# Side-chain swaps in a nanobody against an Aeromonas ANR family regulator

The surface this nanobody covers is largely helical, with aromatic side chains lying beside charged ones. It belongs to an ANR family transcriptional regulator from Aeromonas, and the sequence used may be just one domain. All structures and binding changes here are a computer model's predictions, not laboratory observations.

Target: MRKPFNPKGFAALSQRAIRHEENGEWLKGAQVWKLAIRAAKTSSEWFTANARRDFCLRNIPTVSTTQQEAV

Starting nanobody: QVQLVESGGGLVQPGGSLRLSCAASGSISSLNAVGWYRQAPGEQRESVASMLASGITNYADSVKGRFTISRDNAKNTVALQMNSLKPEDTAVYYCHAIRLRVGPETHYWGQGTQVTVSS

Residues are numbered sequentially along each chain, not by an antibody scheme. Initially, the binder's CDR2 loop lies along the target's Trp46, Phe47, Asn50, Ala51 and Asp54, while CDR3 reaches the target's Glu22, Trp26, Arg52 and Phe55. Every swap is in the binder. Each mutant is built on and compared with the reference, the best design so far, beginning with the starting nanobody.

## Leu52→Phe + Leu100→Trp

Q: What happens when two binder leucines become aromatic?

A: The mutant ranks lower. In the reference, Leu52 rests on the target's Asn50, Ala51 and Asp54, and Leu100 on the target's Ala51, Arg52 and Phe55. The rings may crowd this stretch of helix, but the model cannot place the mutant reliably.

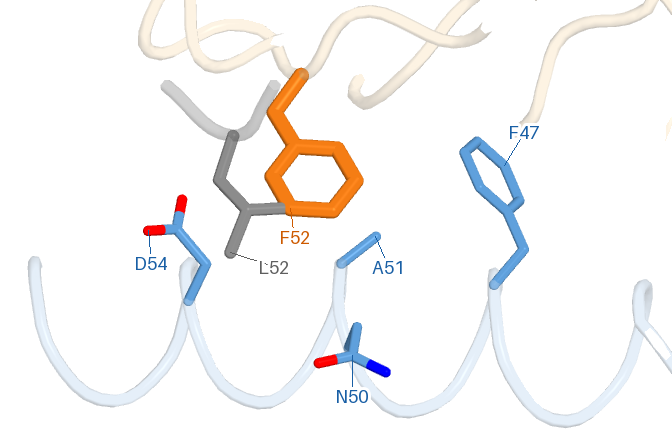
Leu52→Phe beside target Phe47, Asn50, Ala51 and Asp54, with the old side chain gray, the new one orange and target residues blue. The close-ups each come from a single predicted structure, whose polar contacts are dashed; only those that persist from model to model count as bonds in the text.

## Leu52→Trp + Ser54→Gly

Q: How does CDR2 respond to enlarging one side chain and removing another?

A: It is predicted to bind far worse, and its position is uncertain. The binder's Ser54 hydrogen-bonds to the target's Asp54 through both backbone and side chain. Glycine lacks that hydroxyl, and tryptophan may be too large for leucine's place.

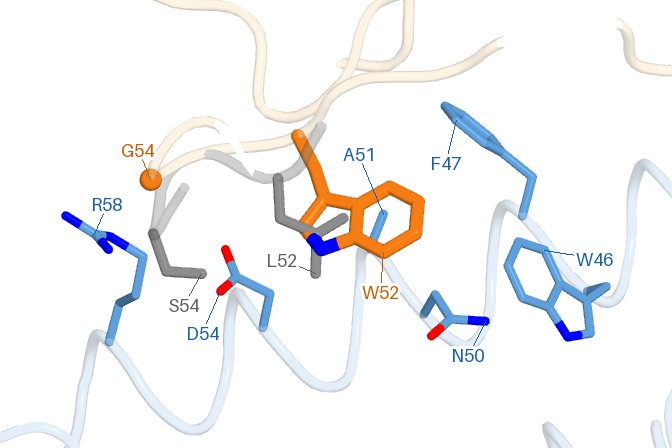
Leu52→Trp + Ser54→Gly near target Phe47, Asn50, Ala51 and Asp54.

## Ser54→Tyr + Arg101→Val

Q: What if the binder's serine becomes tyrosine and its arginine becomes valine?

A: This mutant ranks far lower, with no dependable structure. Tyrosine's hydroxyl probably sits too far out to copy serine's bond to the target's Asp54. Valine might also disturb the backbone bond from binder position 101 to the target's Arg52.

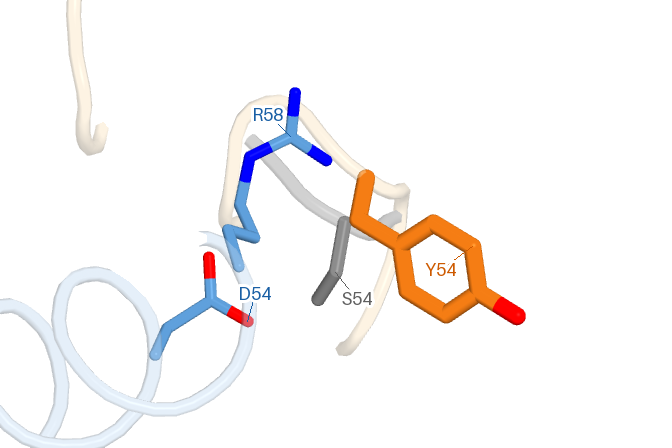
Ser54→Tyr laid onto the reference pose, by target Asp54 and Arg58.

## Arg101→Lys + Gly103→Thr

Q: How do lysine and threonine fare in CDR3?

A: A weaker binder is expected. Both original residues make backbone hydrogen bonds to the target's Arg52. Now Lys101 has no lasting contact and Thr103 only grazes that arginine, suggesting an altered loop shape. The binder's Ala53 also loses its backbone bond to the target's Asp54.

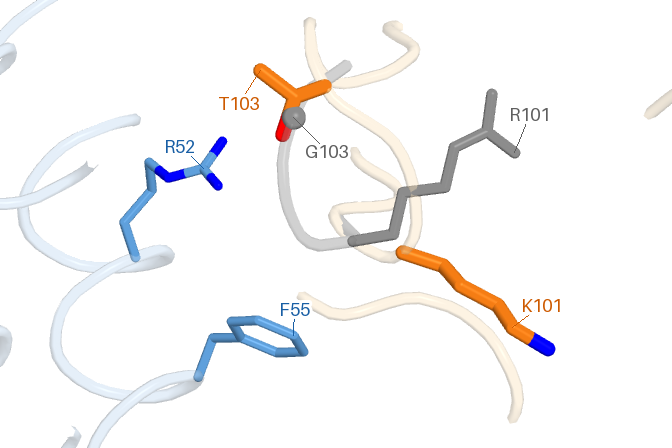
Arg101→Lys + Gly103→Thr near target Arg52 and Phe55.

## Asn32→Glu + Val102→Asp

Q: What do two new negative charges do?

A: The mutant is predicted to bind far worse, and no convincing arrangement emerges. The binder's Asn32 only brushes the target's Asp54 and Phe55, while Val102 sits against the target's Glu22 and Trp26. Each new acid would face a target acid, so repulsion is plausible.

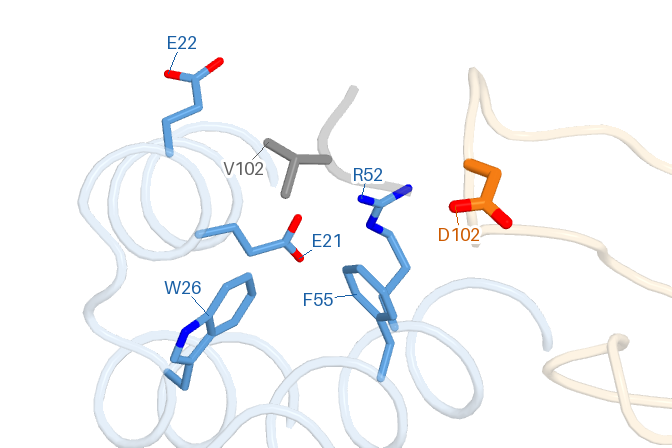
Val102→Asp laid onto the reference pose, near target Glu21, Glu22 and Trp26.

## Val102→Pro + Pro104→Gly

Q: What comes of moving CDR3's proline two places earlier and leaving a glycine behind?

A: The mutant ranks higher and becomes the reference. Pro102 lies against the target's Trp26 and Phe55, where valine touched Glu22 and Trp26. Pro104 had no stable contact, but Gly104 forms a backbone hydrogen bond to the target's Arg52, and the binder's Gly103 now bonds to the target's Glu21. A rigid proline followed by flexible glycines may let the backbone turn toward these charged partners.

In CDR2, Leu52 trades the target's Asp54 for Phe47, and Ala53 loses touch with the target's Asp54 and Arg58.

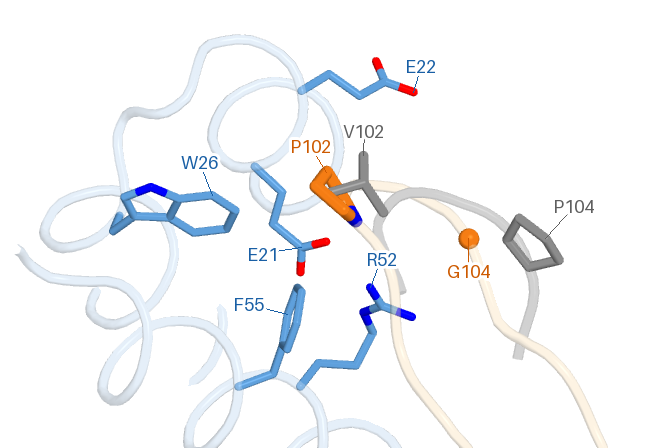
Val102→Pro + Pro104→Gly among target Glu21, Glu22, Trp26, Arg52 and Phe55.

## Ser50→Val + Gly103→Gln

Q: What is the effect of enlarging two small binder residues?

A: It is expected to be a much weaker binder, without a trustworthy placement. Ser50 lies against the target's Phe47, where valine may lack room. Glutamine could hinder the turn that brings Gly103's backbone to the target's Glu21.

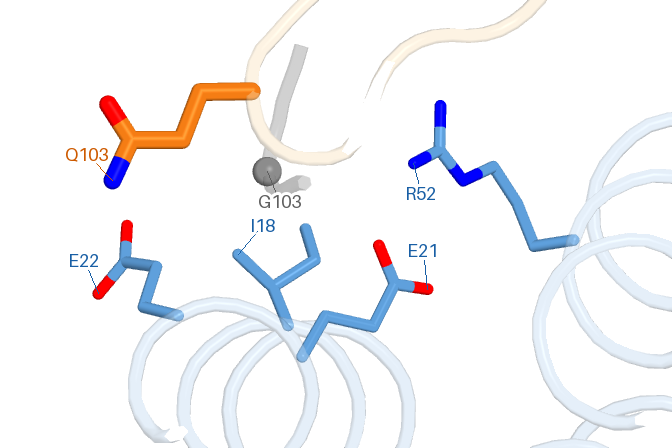
Gly103→Gln near target Ile18, Glu21, Glu22 and Arg52.

## Asn32→Tyr + Leu52→Phe

Q: What do aromatic rings in CDR1 and CDR2 do together?

A: The design ranks far lower, and its binding geometry is unresolved. The binder's Asn32 only skims the target's Phe55, whereas Leu52 fits against the target's Phe47, Asn50 and Ala51. Rings at binder position 52 have now accompanied repeated losses, hinting at limited space.

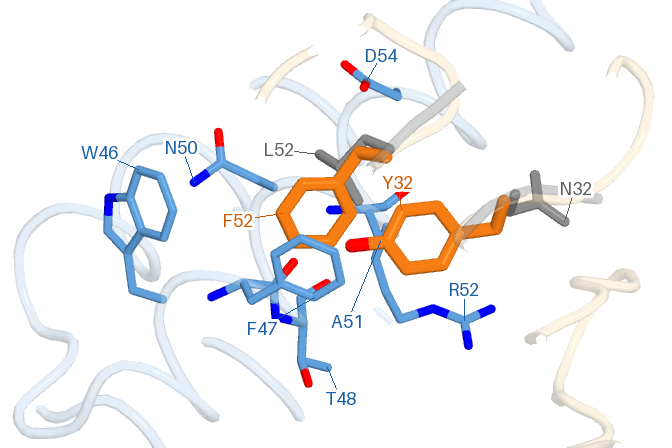
Leu52→Phe + Asn32→Tyr laid onto the reference pose, near target Phe47, Asn50 and Ala51.

## Ile56→Val + Asn58→Arg

Q: How does CDR2 take a shorter hydrophobic side chain and a long charged one?

A: The ranking is essentially unchanged, so the reference stays. Val56 touches the target's Trp46 as isoleucine did. The binder's new Arg58 keeps asparagine's contact with the target's Phe47 and exchanges Trp46 for Ser43, apparently an even trade.

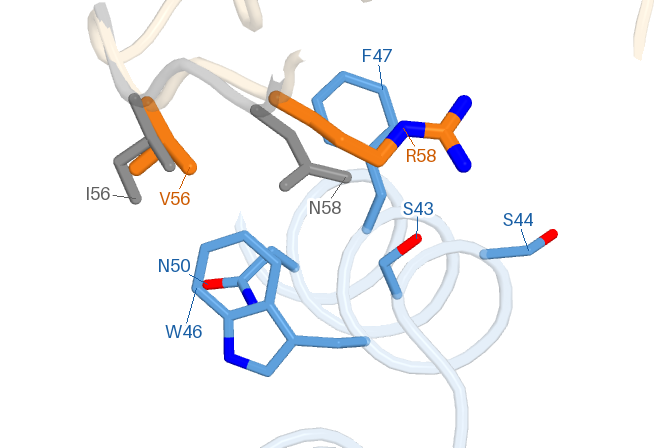
Asn58→Arg + Ile56→Val beside target Ser43, Trp46 and Phe47.

## Leu100→Glu + Glu105→Tyr

Q: What if CDR3 gains a glutamate at one site and loses one at another?

A: The mutant is predicted to bind far worse, with no reliable fit. Tyrosine cannot make the salt bridge from the binder's Glu105 to the target's Arg52. Glu100 could in principle replace it, but would put charge where leucine covered the target's nonpolar Ala51 and Phe55.

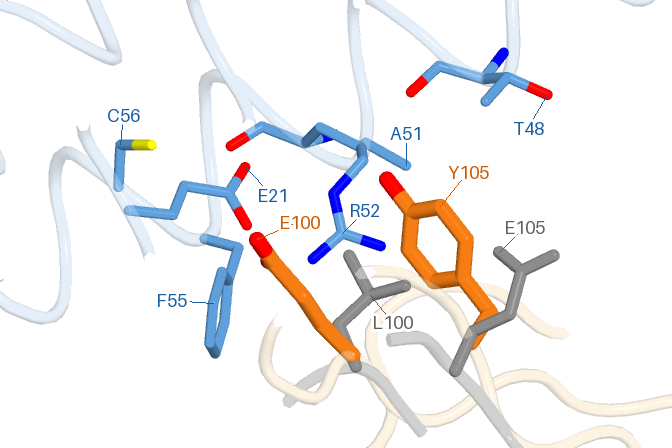
Glu105→Tyr + Leu100→Glu laid onto the reference pose, near target Ala51, Arg52 and Phe55.

## Asn58→Leu + Leu100→Tyr

Q: How does leucine in CDR2 combine with tyrosine in CDR3?

A: A stronger binder is expected, and both swaps enter the reference. Tyr100 covers the target's Ala51, Arg52 and Phe55 as leucine did, perhaps more fully with its flat ring. The binder's Leu58 touches the target's Ser43 and Phe47 instead of Trp46 and Phe47, offering a nonpolar partner to the phenyl ring. Either swap could supply the gain.

Elsewhere, the binder's Ile56 reaches the target's Asn50, Pro102 shifts from the target's Phe55 to Glu21, and Ala33 loses the target's Phe47.

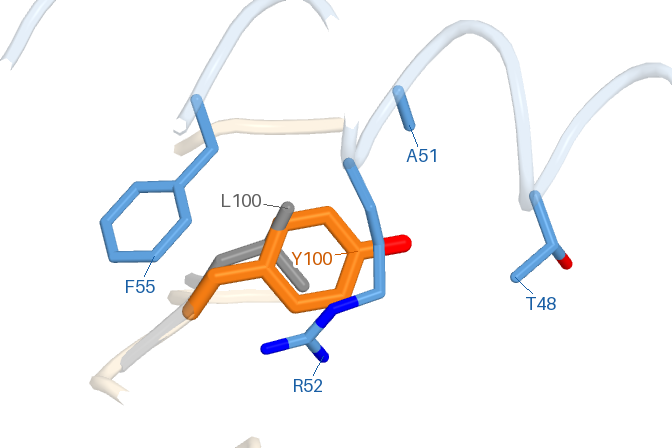
Leu100→Tyr against target Ala51, Arg52 and Phe55.

## Tyr100→Arg + Gly103→Arg

Q: What happens with two more arginines in CDR3?

A: This mutant ranks far lower, and the model settles on no clear complex. Arg100 would replace tyrosine's packing with a positive charge beside the target's Arg52. Arg103 might pair with the target's Glu21, but could upset the backbone bond glycine makes there.

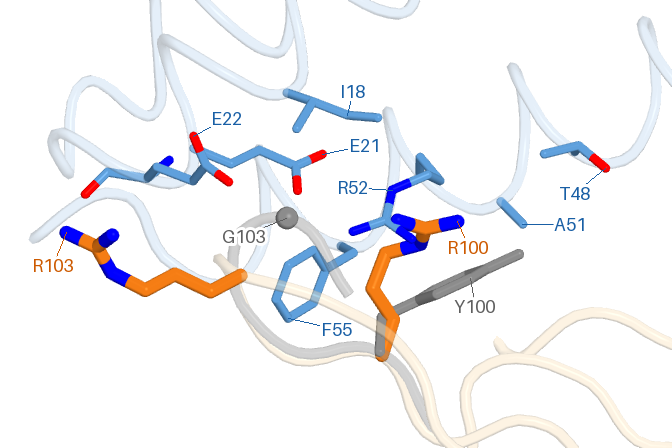
Tyr100→Arg + Gly103→Arg laid onto the reference pose, near target Glu21, Arg52 and Phe55.

## Asn32→Leu + Leu52→Met

Q: How do leucine in CDR1 and flexible methionine in CDR2 perform?

A: The mutant is predicted to bind far worse. Leu32 presses on the target's Phe55, which asparagine hardly reached, and Met52 trades the target's Asn50 for Asp54. The whole binder shifts: Ala33 and Leu58 gain contacts, but Ile56 leaves the target's Trp46 and Asn50, and Tyr100 leaves the target's Ala51. The new packing seems to cost the overall fit.

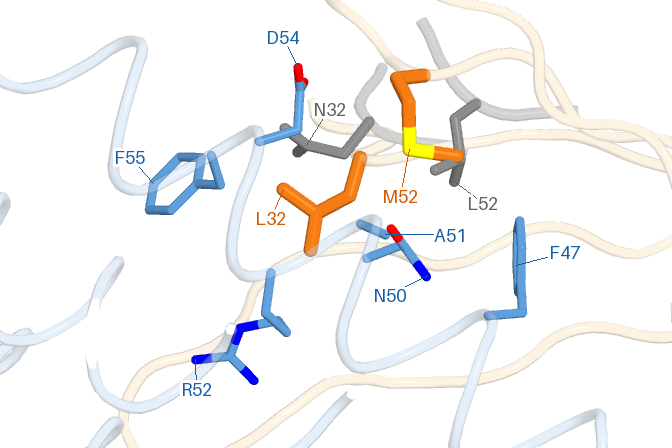
Leu52→Met + Asn32→Leu near target Phe47, Ala51, Asp54 and Phe55.

## Leu52→Ile + Leu58→Phe

Q: What follows when CDR2's leucines become isoleucine and phenylalanine?

A: The design ranks higher and takes over as the reference. Ile52 keeps leucine's contacts with the target's Phe47, Asn50 and Ala51, and adds Asp54. The binder's Phe58 leaves the target's Ser43 to lie against Trp46, Phe47 and Asn50, plausibly a good aromatic match. It takes over contacts that Ile56 loses, while the binder's Ala53 and Ile98 regain the target's Arg58 and Phe47, respectively. The two swaps' contributions cannot be separated.

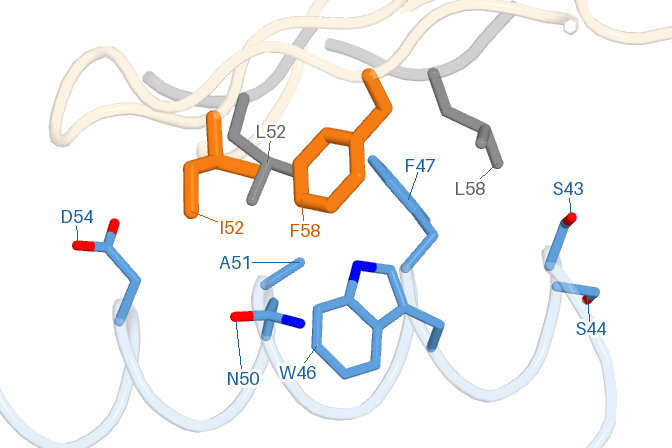
Leu52→Ile + Leu58→Phe along target Trp46, Phe47, Asn50, Ala51 and Asp54.

## Asn32→Asp + Ser54→Tyr

Q: What does an acid in CDR1 do alongside tyrosine in CDR2?

A: It is expected to be a far weaker binder. Asp32, replacing a barely engaged asparagine, forms a salt bridge with the target's Arg58. However, Tyr54 merely leans on the target's Asp54, losing serine's hydrogen bonds, and the binder's Phe58 slips off the target's Trp46 and Asn50. The bridge apparently cannot offset these losses.

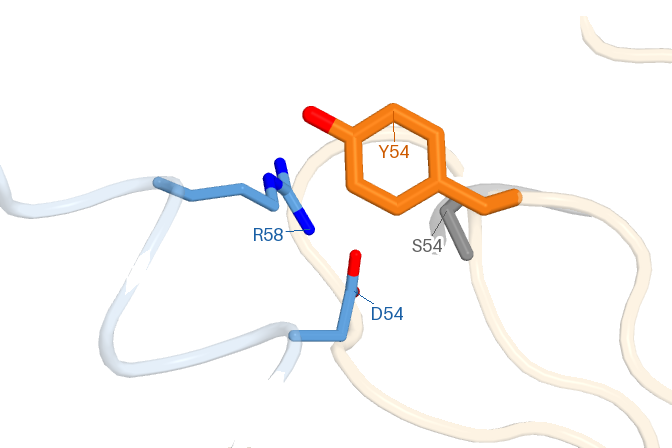
Ser54→Tyr beside target Asp54 and Arg58.

## Arg101→Thr + Pro102→Val

Q: What if threonine enters CDR3 and valine returns next to it?

A: The mutant ranks lower. Thr101 keeps the backbone bond to the target's Arg52, and Val102 touches the target's Glu21, Glu22 and Trp26 just as proline does. The contacts do not explain the drop, though losing proline's rigidity might.

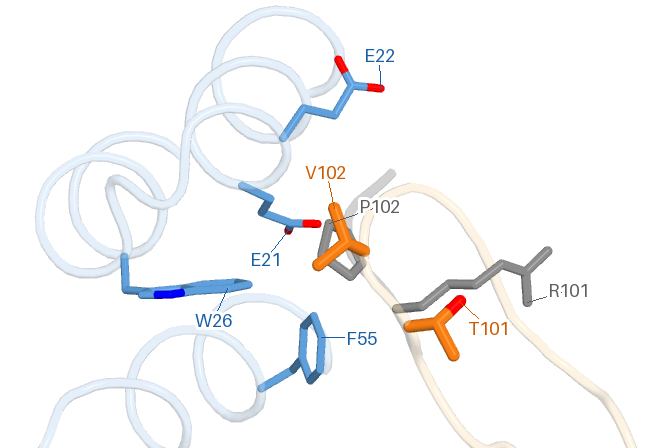
Pro102→Val + Arg101→Thr near target Glu21, Glu22, Trp26 and Phe55.

## Arg101→Phe + Gly103→Lys

Q: How does CDR3 fare with an added ring and a relocated positive charge?

A: Weaker binding is predicted. Phe101 preserves the backbone bond to the target's Arg52. Lys103 touches the target's Glu22 without forming a salt bridge and gives up glycine's backbone bond to the target's Glu21, a possible source of the loss.

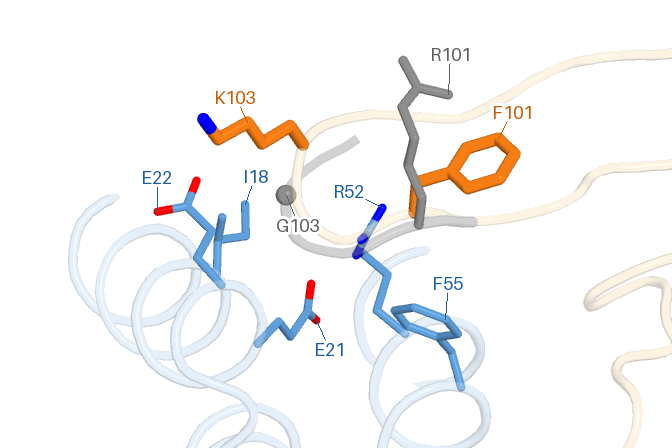
Arg101→Phe + Gly103→Lys near target Glu21, Glu22 and Arg52.

## Ala33→Val + Gly103→Asp

Q: What results from valine in CDR1 and aspartate in CDR3?

A: This design ranks far lower. Val33 touches the target's Phe47 as alanine does, but Asp103 loses the bond to the target's Glu21 and finds no stable partner, possibly through charge repulsion. The binder's Ser54 also loses its backbone bond to the target's Asp54, and Phe58 yields the target's Trp46 and Asn50 to Ile56.

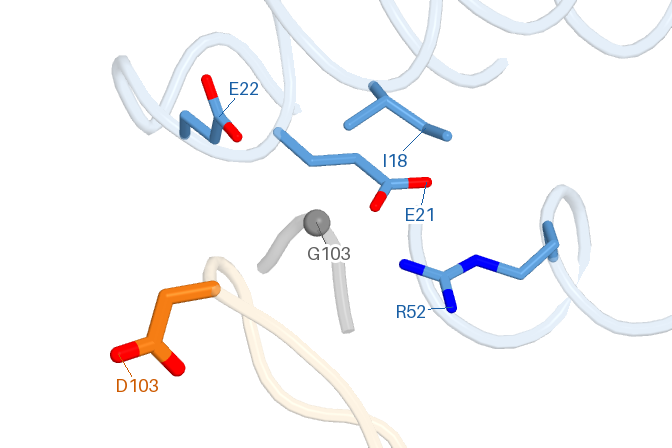
Gly103→Asp near target Ile18, Glu21, Glu22 and Arg52.

## What the target wants from a binder

The best design carries Leu52→Ile + Asn58→Phe + Leu100→Tyr + Val102→Pro + Pro104→Gly. It ranks far higher than the start, with a confidently predicted interface.

Best design: QVQLVESGGGLVQPGGSLRLSCAASGSISSLNAVGWYRQAPGEQRESVASMIASGITFYADSVKGRFTISRDNAKNTVALQMNSLKPEDTAVYYCHAIRYRPGGETHYWGQGTQVTVSS

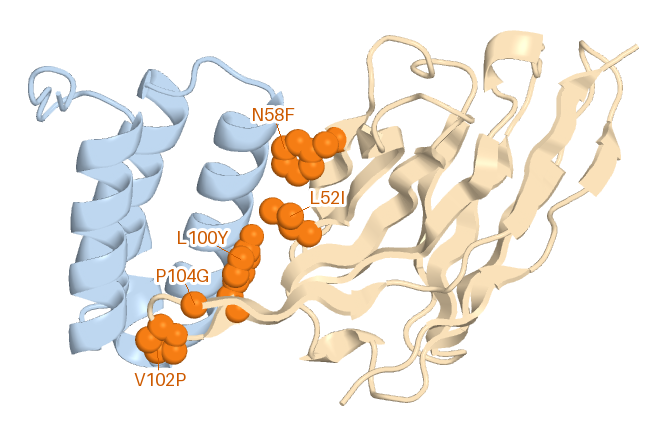
The whole final complex, with the target pale blue, the binder pale orange and side chains that differ from the start as orange spheres.

The predictions favor nonpolar cover around the target's Trp46, Phe47 and Ala51: compact, branched isoleucine at binder position 52 and phenylalanine at 58, supported by Ala33, Ser50 and Ile98. Tyrosine at binder position 100 suits the target's Ala51, Arg52 and Phe55, and proline at 102 suits the target's Trp26.

They also favor well-placed polar partners. The binder's Ser54 hydrogen-bonds to the target's Asp54, and Gly103's backbone to the target's Glu21. The target's Arg52 is held by the backbones of binder Arg101 and Gly104 and a salt bridge from Glu105.

Swaps always come in pairs, so individual effects remain inferences. With that caution, the predictions argue against rings or methionine at binder position 52, charge or tryptophan at 100, acid at 102, any side chain at 103, and replacing Asn32, Ser54, Arg101 or Glu105.